Recognition of the endodeoxyribonuclease RusA by an antibody Fv

The target was the endodeoxyribonuclease RusA from Sphingomonadaceae, a member of a family known for resolving Holliday junctions in DNA. Its binding site lay mainly along a helical stretch beside a loop, where charged and polar side chains were interspersed with hydrophobic ones.

Target sequence: MTPLSLPWPPKELNPNSTAPLRAKMSAKKSYRELCWGLSLSRKGSVPDGPLRLILTFCPPDRRARDDDNMLASFKHGRDGLALALGINDGRFRTSFTVGDVVPGGAVLVEVEPA

The binder was an antibody Fv, made of a heavy-chain variable domain (VH) and a light-chain variable domain (VL).

Starting design: VH: EVKLHQSGAELVNPGASVKISCKAPGYTSTDFTIEWVKQRPGHGLEWIGEIFPGIGFTNYNEKFKDKATFTADTSSNTAYMQLSSLTSDDSAVYYCAKRNEGYWGQGTTVTVSS VL: DIELTQSPSSMYASLGERVTITCKASQDISNYLNWFQQKPGKSPKTLIYHADYLDDGVPSRFSGSGSGQDYSLIISSLEFEDMGIYYCLQDFFFTWTFGGGTKLELK

Here is the predicted structure of the unmutated complex.
């Protein structure tokens, strides 16, 4: 599968966010839908069997970030990705790294046989 | 305050195209969407689709895929919907709406002359 | 596609009455159900989001309830300014779907 570039998670989805409930709920839905739509081009290019999901978080700036918070913030984007590819969470083994700073940030996604 | 301002009423000939604008304060990355809705007497409300202006991602109701085209200009904070190959069935009030804040534009009446 | 069945299609009510409008979804929509009001010649105005949260500036006589597939909009004591058409709207899945509307008229 050619690597997929997904947008950086909205700040409202960070577990530490103090955003109003309306904003958090809207961000969750919008991010899931966006990642679903962007991932549709990869439907049918996913190997059979167990999968390895490889994430590269390319932050928007040099601020220090908690790895657990980055993964939590991406959760709904991952749900959208999985839905687009037609796979459930049970098929994924996930690994991640932090990449270079990218303007606006990005989450690079690769899927390969486990 | 986030309010949506739409372009004025249009009177157009059958077979022509029309482009409706929807201006909003500031487009941001993935947490801002513009929804487009059609309203005709006796047909209720119909969702046409949505755009994420910051990245240009679009999601169309299948019914309107060949009728509507969404674009956005982030430098002017304006989203656009173009309606093509107009017929009398396209005569309606068209709304833009902002999903995250629940705001609706004032509506744009399109009248296709018979 | 998710369908919304809104009831009643129209109703008459007196000032001060409690009004209830219902919306039934064809599947569980996990409280992704919104209510809005539209007066003749005006744009829609959001009242309730996420089933039971009151939008900013909406009078407290409005409330929402429900879960799963079954949702209600409640006006605890009807006022003259509440006349208009009420719609439910789901935004759970990747599309919007509208209920058919409920026209609320003064008795």
């Amino acid at each position: 599968m050619t690597p997929l570039s997904l947008p950086w998670p909205p700040k409202e989805l960070n577990p530490n966010s103090t955003a109003p409930l309306r904003a958090k709920m809207s961000a969750k839905k919008s991010y899931r839908e966006l990642c679903w739509g962007l991932s549709l081009s990869r439907k049918g290019s996913v190997p059979d069997g167990p999968l390895r999901l490889i994430l590269t978080f390319c932050p928007p700036d040099r601020r220090a970030r908690d790895d657990d918070n980055m993964l939590a913030s991406f959760k709904h984007g991952r749900d959208g990705l999985a839905l687009a590819l037609g796979i459930n969470d049970g098929r994924f083994r996930t690994s991640f790294t932090v990449g270079d700073v990218v303007p606006g940030g990005a989450v690079l996604v690769e899927v390969e046989p486990a | 305050e986030v309010k949506l301002h739409q372009s004025g009423a249009e009177l157009v000939n059958p077979g022509a195209s029309v482009k409706i604008s929807c201006k909003a304060p500031g487009y941001t990355s993935t947490d801002f969407t513009i929804e487009w809705v059609k309203q005709r007497p006796g047909h209720g409300l119909e969702w046409i689709g949505e755009i994420f202006p910051g990245i240009g991602f679009t999601n169309y109701n299948e019914k309107f895929k060949d009728k509507a085209t969404f674009t956005a200009d982030t430098s002017s904070n304006t989203a656009y919907m173009q309606l093509s190959s107009l017929t009398s069935d396209d005569s309606a009030v068209y709304y833009c709406a902002k999903r995250n804040e629940g705001y609706w534009g004032q509506g744009t009446t399109v009248t296709v002359s018979s | 596609d998710i369908e919304l069945t809104q009831s009643p299609s129209s109703m008459y009510a007196s000032l001060g009455e409690r009004v209830t409008i219902t919306c039934k979804a064809s599947q569980d929509i996990s409280n992704y159900l919104n209510w809005f009001q539209q007066k003749p010649g005006k744009s829609p105005k959001t009242l309730i989001y996420h089933a039971d949260y009151l939008d900013d500036g909406v009078p407290s006589r409005f409330s929402g309830s429900g879960s799963g597939q079954d949702y209600s909009l409640i006006i605890s004591s009807l006022e003259f300014e509440d006349m208009g058409i009420y719609y439910c709207l789901q935004d759970f899945f990747f599309t919007w779907t509208f209920g058919g509307g409920t026209k609320l008229e003064l008795k």

Binder residues carry the prefix VH or VL, and residues without a prefix belong to the target. Numbering runs sequentially along each chain and follows no antibody convention. Each trial made a swap in the template, meaning the best design up to that point. The complexes were modelled and the binding outcomes predicted from them, so neither was measured.

In the starting model, the second VH loop, CDR-H2, laid hydrophobic side chains around target L34. VL covered L21 and M25 with aromatic rings and formed a salt bridge to R22. Between these patches, CDR-H3 and CDR-L3 approached the oppositely charged target residues K29 and E33.

Trial 1. The swap VL F92Y, in CDR-L3, left predicted affinity about the same. The phenylalanine had only grazed target K29 and R32, and the tyrosine grazed R32 alone. Tyrosine adds a hydroxyl that can form hydrogen bonds, but here it found no partner on the target. The starting design remained the template.

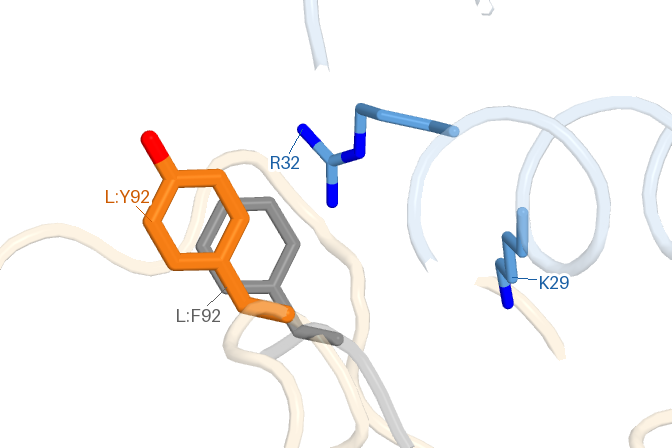
VL F92Y is shown beside target K29 and R32, with the old side chain in gray, the new one in orange and the target residues in blue. These views use one predicted model apiece and draw its polar contacts as dashes; the text follows the consensus of the predictions, so the two can differ.

Trial 2. With VH F52L, in CDR-H2, the design underperformed in silico by a wide margin. The phenylalanine had rested against target S30 and L34. Leucine is also hydrophobic, but it is smaller and lacks a flat face, so the ring's size and shape may have been important. That remained an inference, because the variant could not be placed reliably on the target and its contacts were unknown. VH F52 was retained.

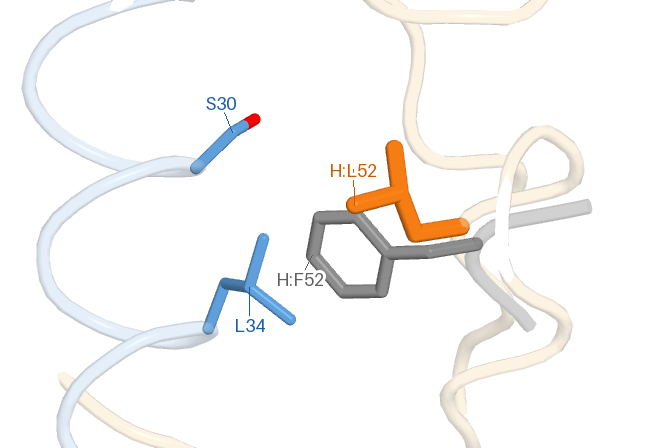
VH F52L is shown with target S30 and L34.

Trial 3. VH T33L, in CDR-H1, was predicted to diminish binding. Both threonine and leucine made only marginal contact with target S30, and the differences appeared elsewhere: VH F52 no longer lay against S30, and VH N100 lost its backbone hydrogen bond to R22. The larger, nonpolar leucine may have disturbed the seating of the neighbouring loops while adding no useful contact of its own. The swap was discarded.

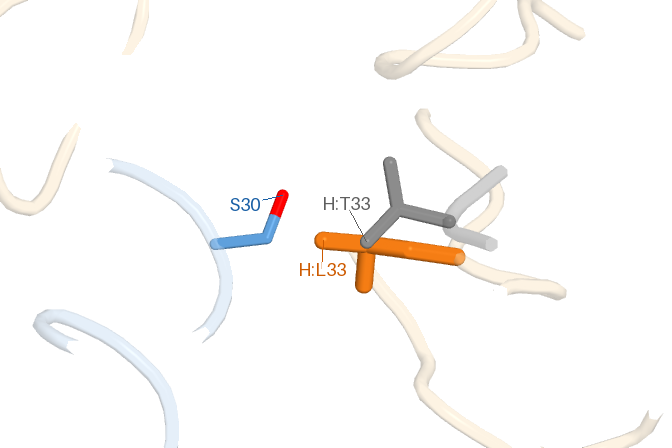
VH T33L is shown next to target S30.

Trial 4. VH R99N, in CDR-H3, came out ahead in the prediction. The arginine had formed a salt bridge with target E33, but it had also held a positive charge close to target K29. The shorter, neutral asparagine gave up both interactions and made a hydrogen bond to S30, while VH D31 gained contact with P10. Relief of the repulsion, together with the new contacts, probably outweighed the lost salt bridge. Where opposite charges sit a helical turn apart, a neutral polar group can approach without being repelled by either. VH N99 entered the template.

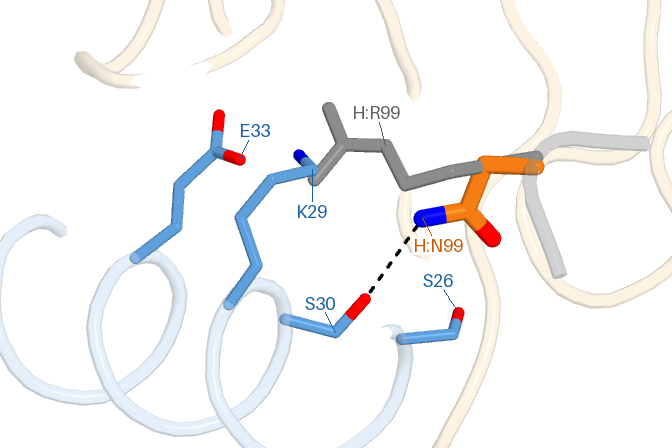
VH R99N is shown among target S26, K29, S30 and E33.

Trial 5. Predicted affinity increased with VH D31T, in CDR-H1. The aspartate had touched target P10 while placing its carboxylate near that of E12. Threonine kept the P10 contact, added one with target Y31 and made a backbone hydrogen bond to S30. Removing the negative charge plausibly let this part of the loop settle against the target, and threonine's methyl group would suit the proline and tyrosine rings. VH T31 was carried forward alongside VH N99.

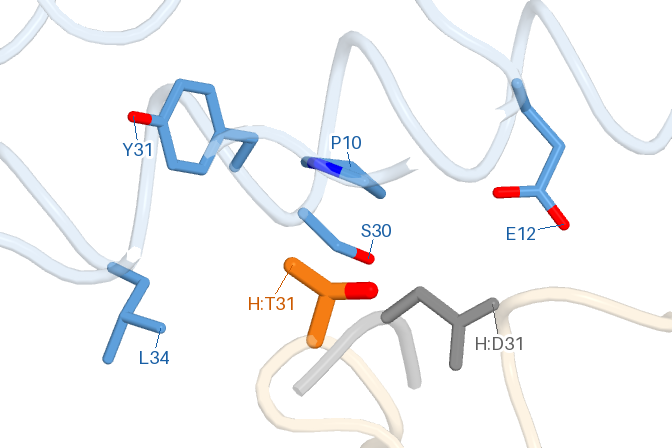
VH D31T is shown with target P10, E12, S30, Y31 and L34.

Trial 6. The design bearing VL W96H, in CDR-L3, outperformed the template in silico. The tryptophan had merely brushed target K29, whereas the smaller, more polar histidine formed a hydrogen bond to E33. Elsewhere, VH N99 gained a backbone hydrogen bond to R22, and VH N100 a hydrogen bond to K29. VL F94 gained contact with G37 and lost it with L83, and VH F52 lost a contact with E33. The likely benefit was a polar partner for the carboxylate that VH R99 had once engaged, although the wider rearrangement may also have contributed. VL H96 joined the two VH swaps in the template.

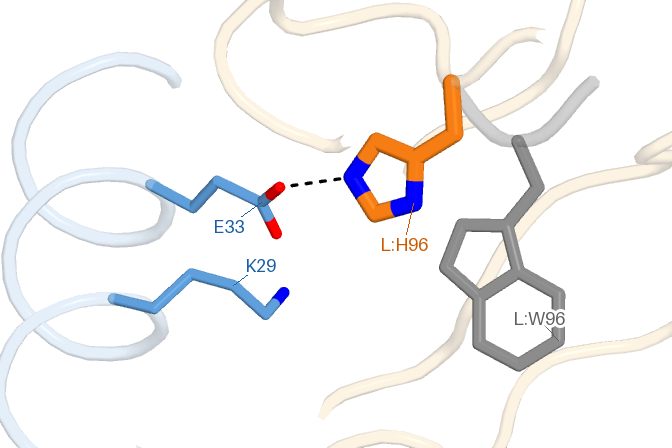
VL W96H is shown with target K29 and E33.

Trial 7. VL D55N, in CDR-L2, came out level in the prediction. The aspartate's salt bridge with target R22 became a hydrogen bond from the neutral amide. VH E101 gained a backbone hydrogen bond to R22 as VH N99 lost its own, and VH N100 lost its hydrogen bond to K29. A neutral polar partner apparently served R22 about as well as a charged one. The template kept VL D55.

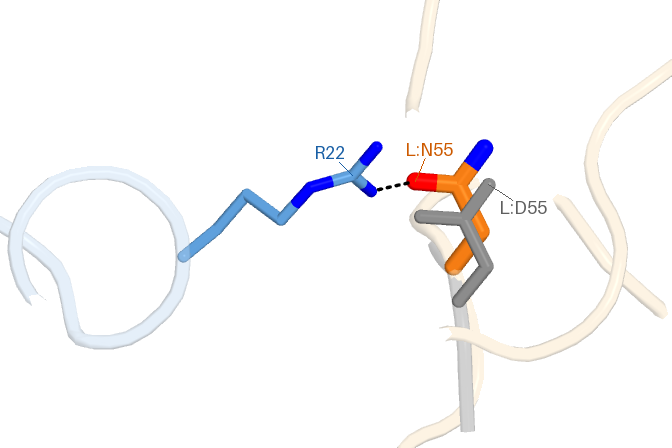
VL D55N is shown beside target R22.

Trial 8. Shortening an acidic side chain in CDR-H3 by VH E101D made no appreciable difference to predicted binding. Both residues lay at the edge of contact with target R22. VH N99 and VH N100 lost their backbone hydrogen bonds to R22, and VH N100 also lost its contact with S26. The contacts did not explain why these losses carried no evident cost. The swap was not adopted.

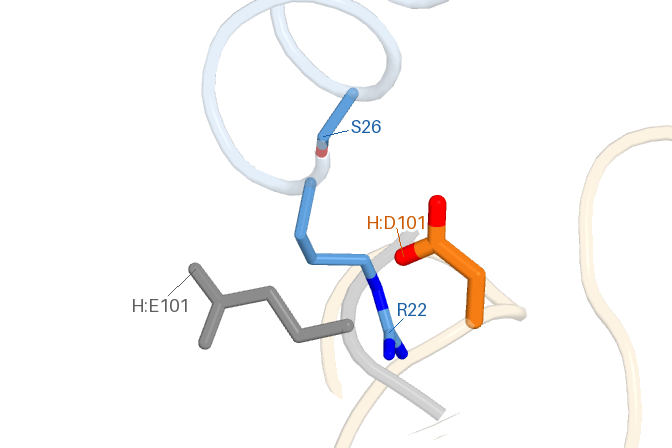
VH E101D is shown with target R22 and S26.

Trial 9. VL F92Y, now made in the template carrying three swaps, was again equivalent by the score. In this setting the CDR-L3 phenylalanine lay against target R32 and made a backbone hydrogen bond to it, and tyrosine preserved both interactions. The two residues share the ring and the main chain, which probably explained why the hydroxyl made no difference even at closer quarters. VL F92 stayed.

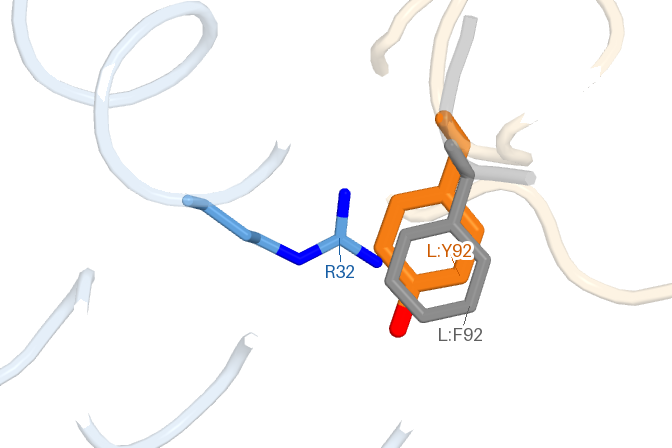
VL F92Y is shown next to target R32.

Trial 10. VH N100D, in CDR-H3, was predicted neither to boost nor to diminish binding. The asparagine had made a backbone hydrogen bond to target R22, rested against S26 and K29, and formed hydrogen bonds to K29 and S30. Aspartate, similar in shape but negatively charged, retained only faint contact with R22 and S26 and formed no salt bridge to K29. So much lost contact might have been expected to matter, and the model offered no clear compensation. The template was unchanged.

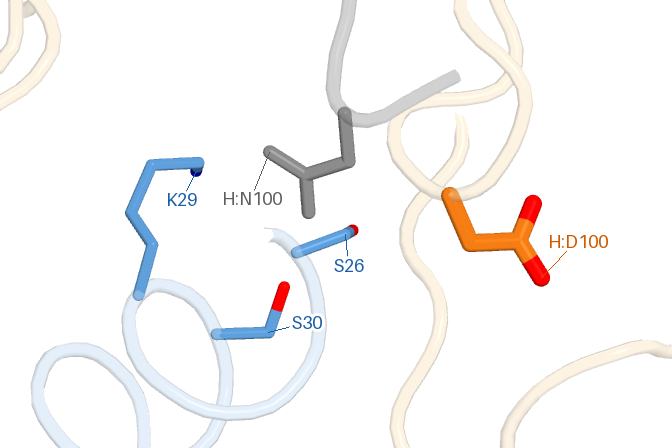
VH N100D is shown among target S26, K29 and S30.

Trial 11. Predicted affinity held steady with VH I55V, in CDR-H2. Isoleucine and valine both sat against target L34. Valine is one carbon smaller but keeps the branched, nonpolar character, which seemed sufficient for this contact. With no gain predicted, the template retained VH I55.

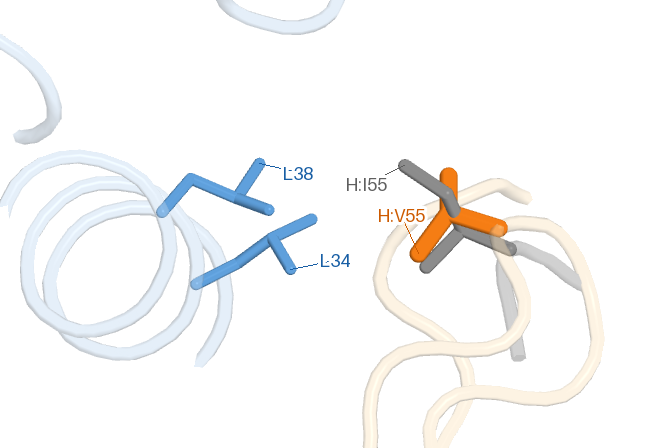
VH I55V is shown with target L34 and L38.

Trial 12. VH I55K, which put a long, charged side chain at the same position, performed on a par with the template in silico. The isoleucine's contact with target L34 gave way to glancing contacts with P7 and L34, while VH F52 gained contact with E33. Taken with the valine result, this suggested a tolerant position, perhaps one where lysine could leave its charge in solvent. The swap was set aside.

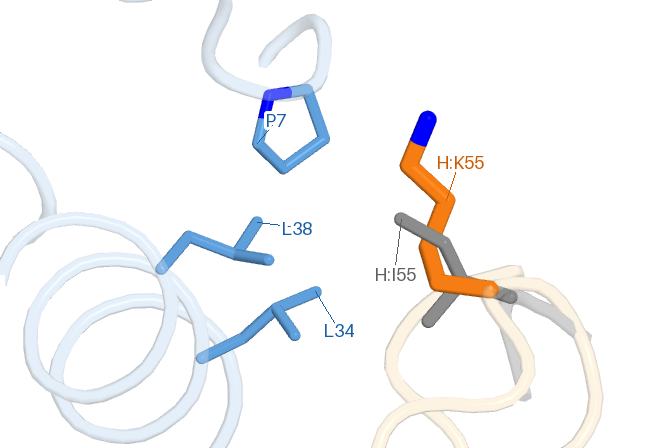
VH I55K is shown with target P7, L34 and L38.

Trial 13. Removing a CDR-H3 side chain by VH N100G left the design about equal by the score. Glycine kept the backbone hydrogen bond to target R22 but lost the asparagine's interactions with S26, K29 and S30. Since aspartate had also been tolerated, the asparagine side chain probably contributed little net binding in the model. One possible reason is that polar groups must give up bonds to water to form new ones at an interface. VH N100 remained in the template.

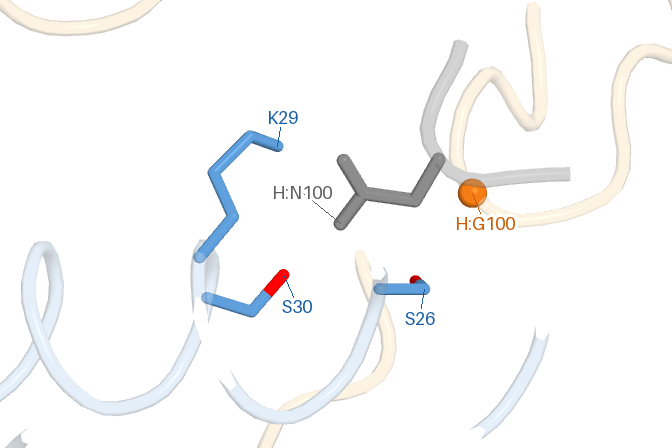
VH N100G is shown beside target S26, K29 and S30.

Trial 14. VL Y53F, in CDR-L2, came out neither ahead nor behind in the prediction. Both rings lay against target L21 and M25. These nonpolar side chains offer a surface suited to an aromatic ring, and the hydroxyl appeared dispensable. The template kept the tyrosine.

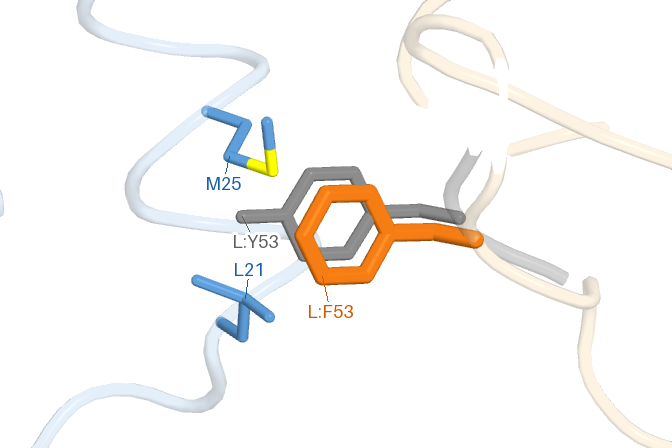
VL Y53F is shown with target L21 and M25.

Trial 15. With VL F93Y, in CDR-L3, predicted binding was essentially unchanged. Phenylalanine had rested against target W36, and tyrosine did the same. The contact between aromatic side chains survived, and the added hydroxyl made no new bond to the target. The swap was not carried forward.

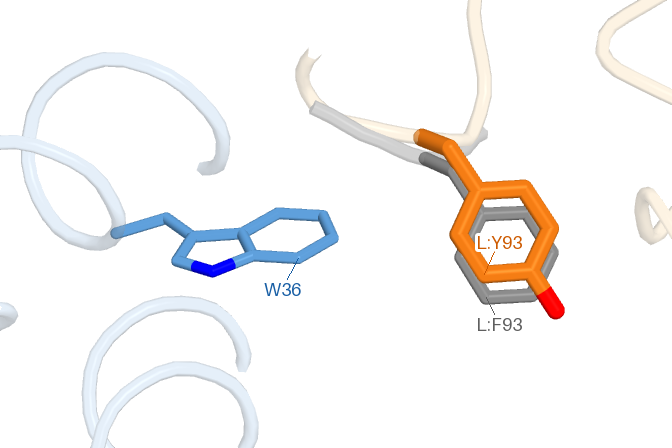
VL F93Y is shown next to target W36.

The best design overall was the one made in trial 6, which combined VH D31T, VH R99N and VL W96H. It was far superior to the starting design by the score, and its interface was predicted with confidence.

Final design: VH: EVKLHQSGAELVNPGASVKISCKAPGYTSTTFTIEWVKQRPGHGLEWIGEIFPGIGFTNYNEKFKDKATFTADTSSNTAYMQLSSLTSDDSAVYYCAKNNEGYWGQGTTVTVSS VL: DIELTQSPSSMYASLGERVTITCKASQDISNYLNWFQQKPGKSPKTLIYHADYLDDGVPSRFSGSGSGQDYSLIISSLEFEDMGIYYCLQDFFFTHTFGGGTKLELK

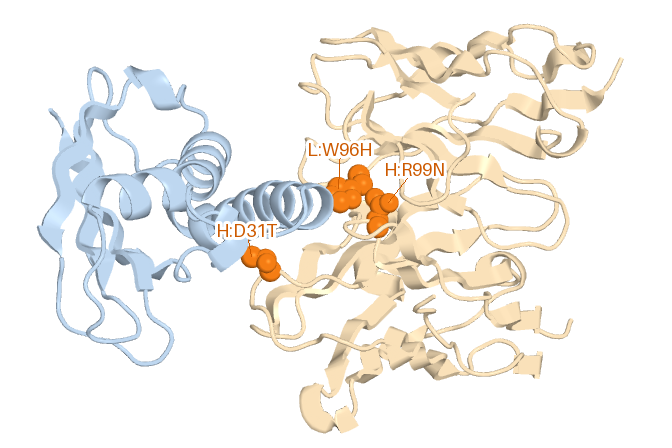
The whole final complex is shown with the target in pale blue, the binder in pale orange and the side chains that differ from the start as orange spheres.

For this target, the predictions favored compact polar side chains without a fixed charge at three positions. Threonine at VH 31 met P10, S30 and Y31 without opposing E12. Asparagine at VH 99 avoided a positive charge beside K29 and, in the final model, made a backbone hydrogen bond to R22. Histidine at VL 96 supplied a hydrogen bond to E33.

Around these positions, the modelled interface used aromatic rings to cover the target's nonpolar surfaces. Phenylalanine at VH 52, against S30 and L34, was strongly preferred to leucine, while either phenylalanine or tyrosine served at VL 53, VL 92 and VL 93. Target R22 accepted an acid or an amide at VL 55, and VH 55 and VH 100 tolerated every replacement tried despite their contacts. VH F57 near L34, VL F94 near W36 and the salt bridge from VL D91 to K29 also formed part of the interface, but their importance was untested. The predictions argued against placing like charges beside target E12 or K29, giving up the ring at VH 52, or enlarging the threonine at VH 33 to leucine.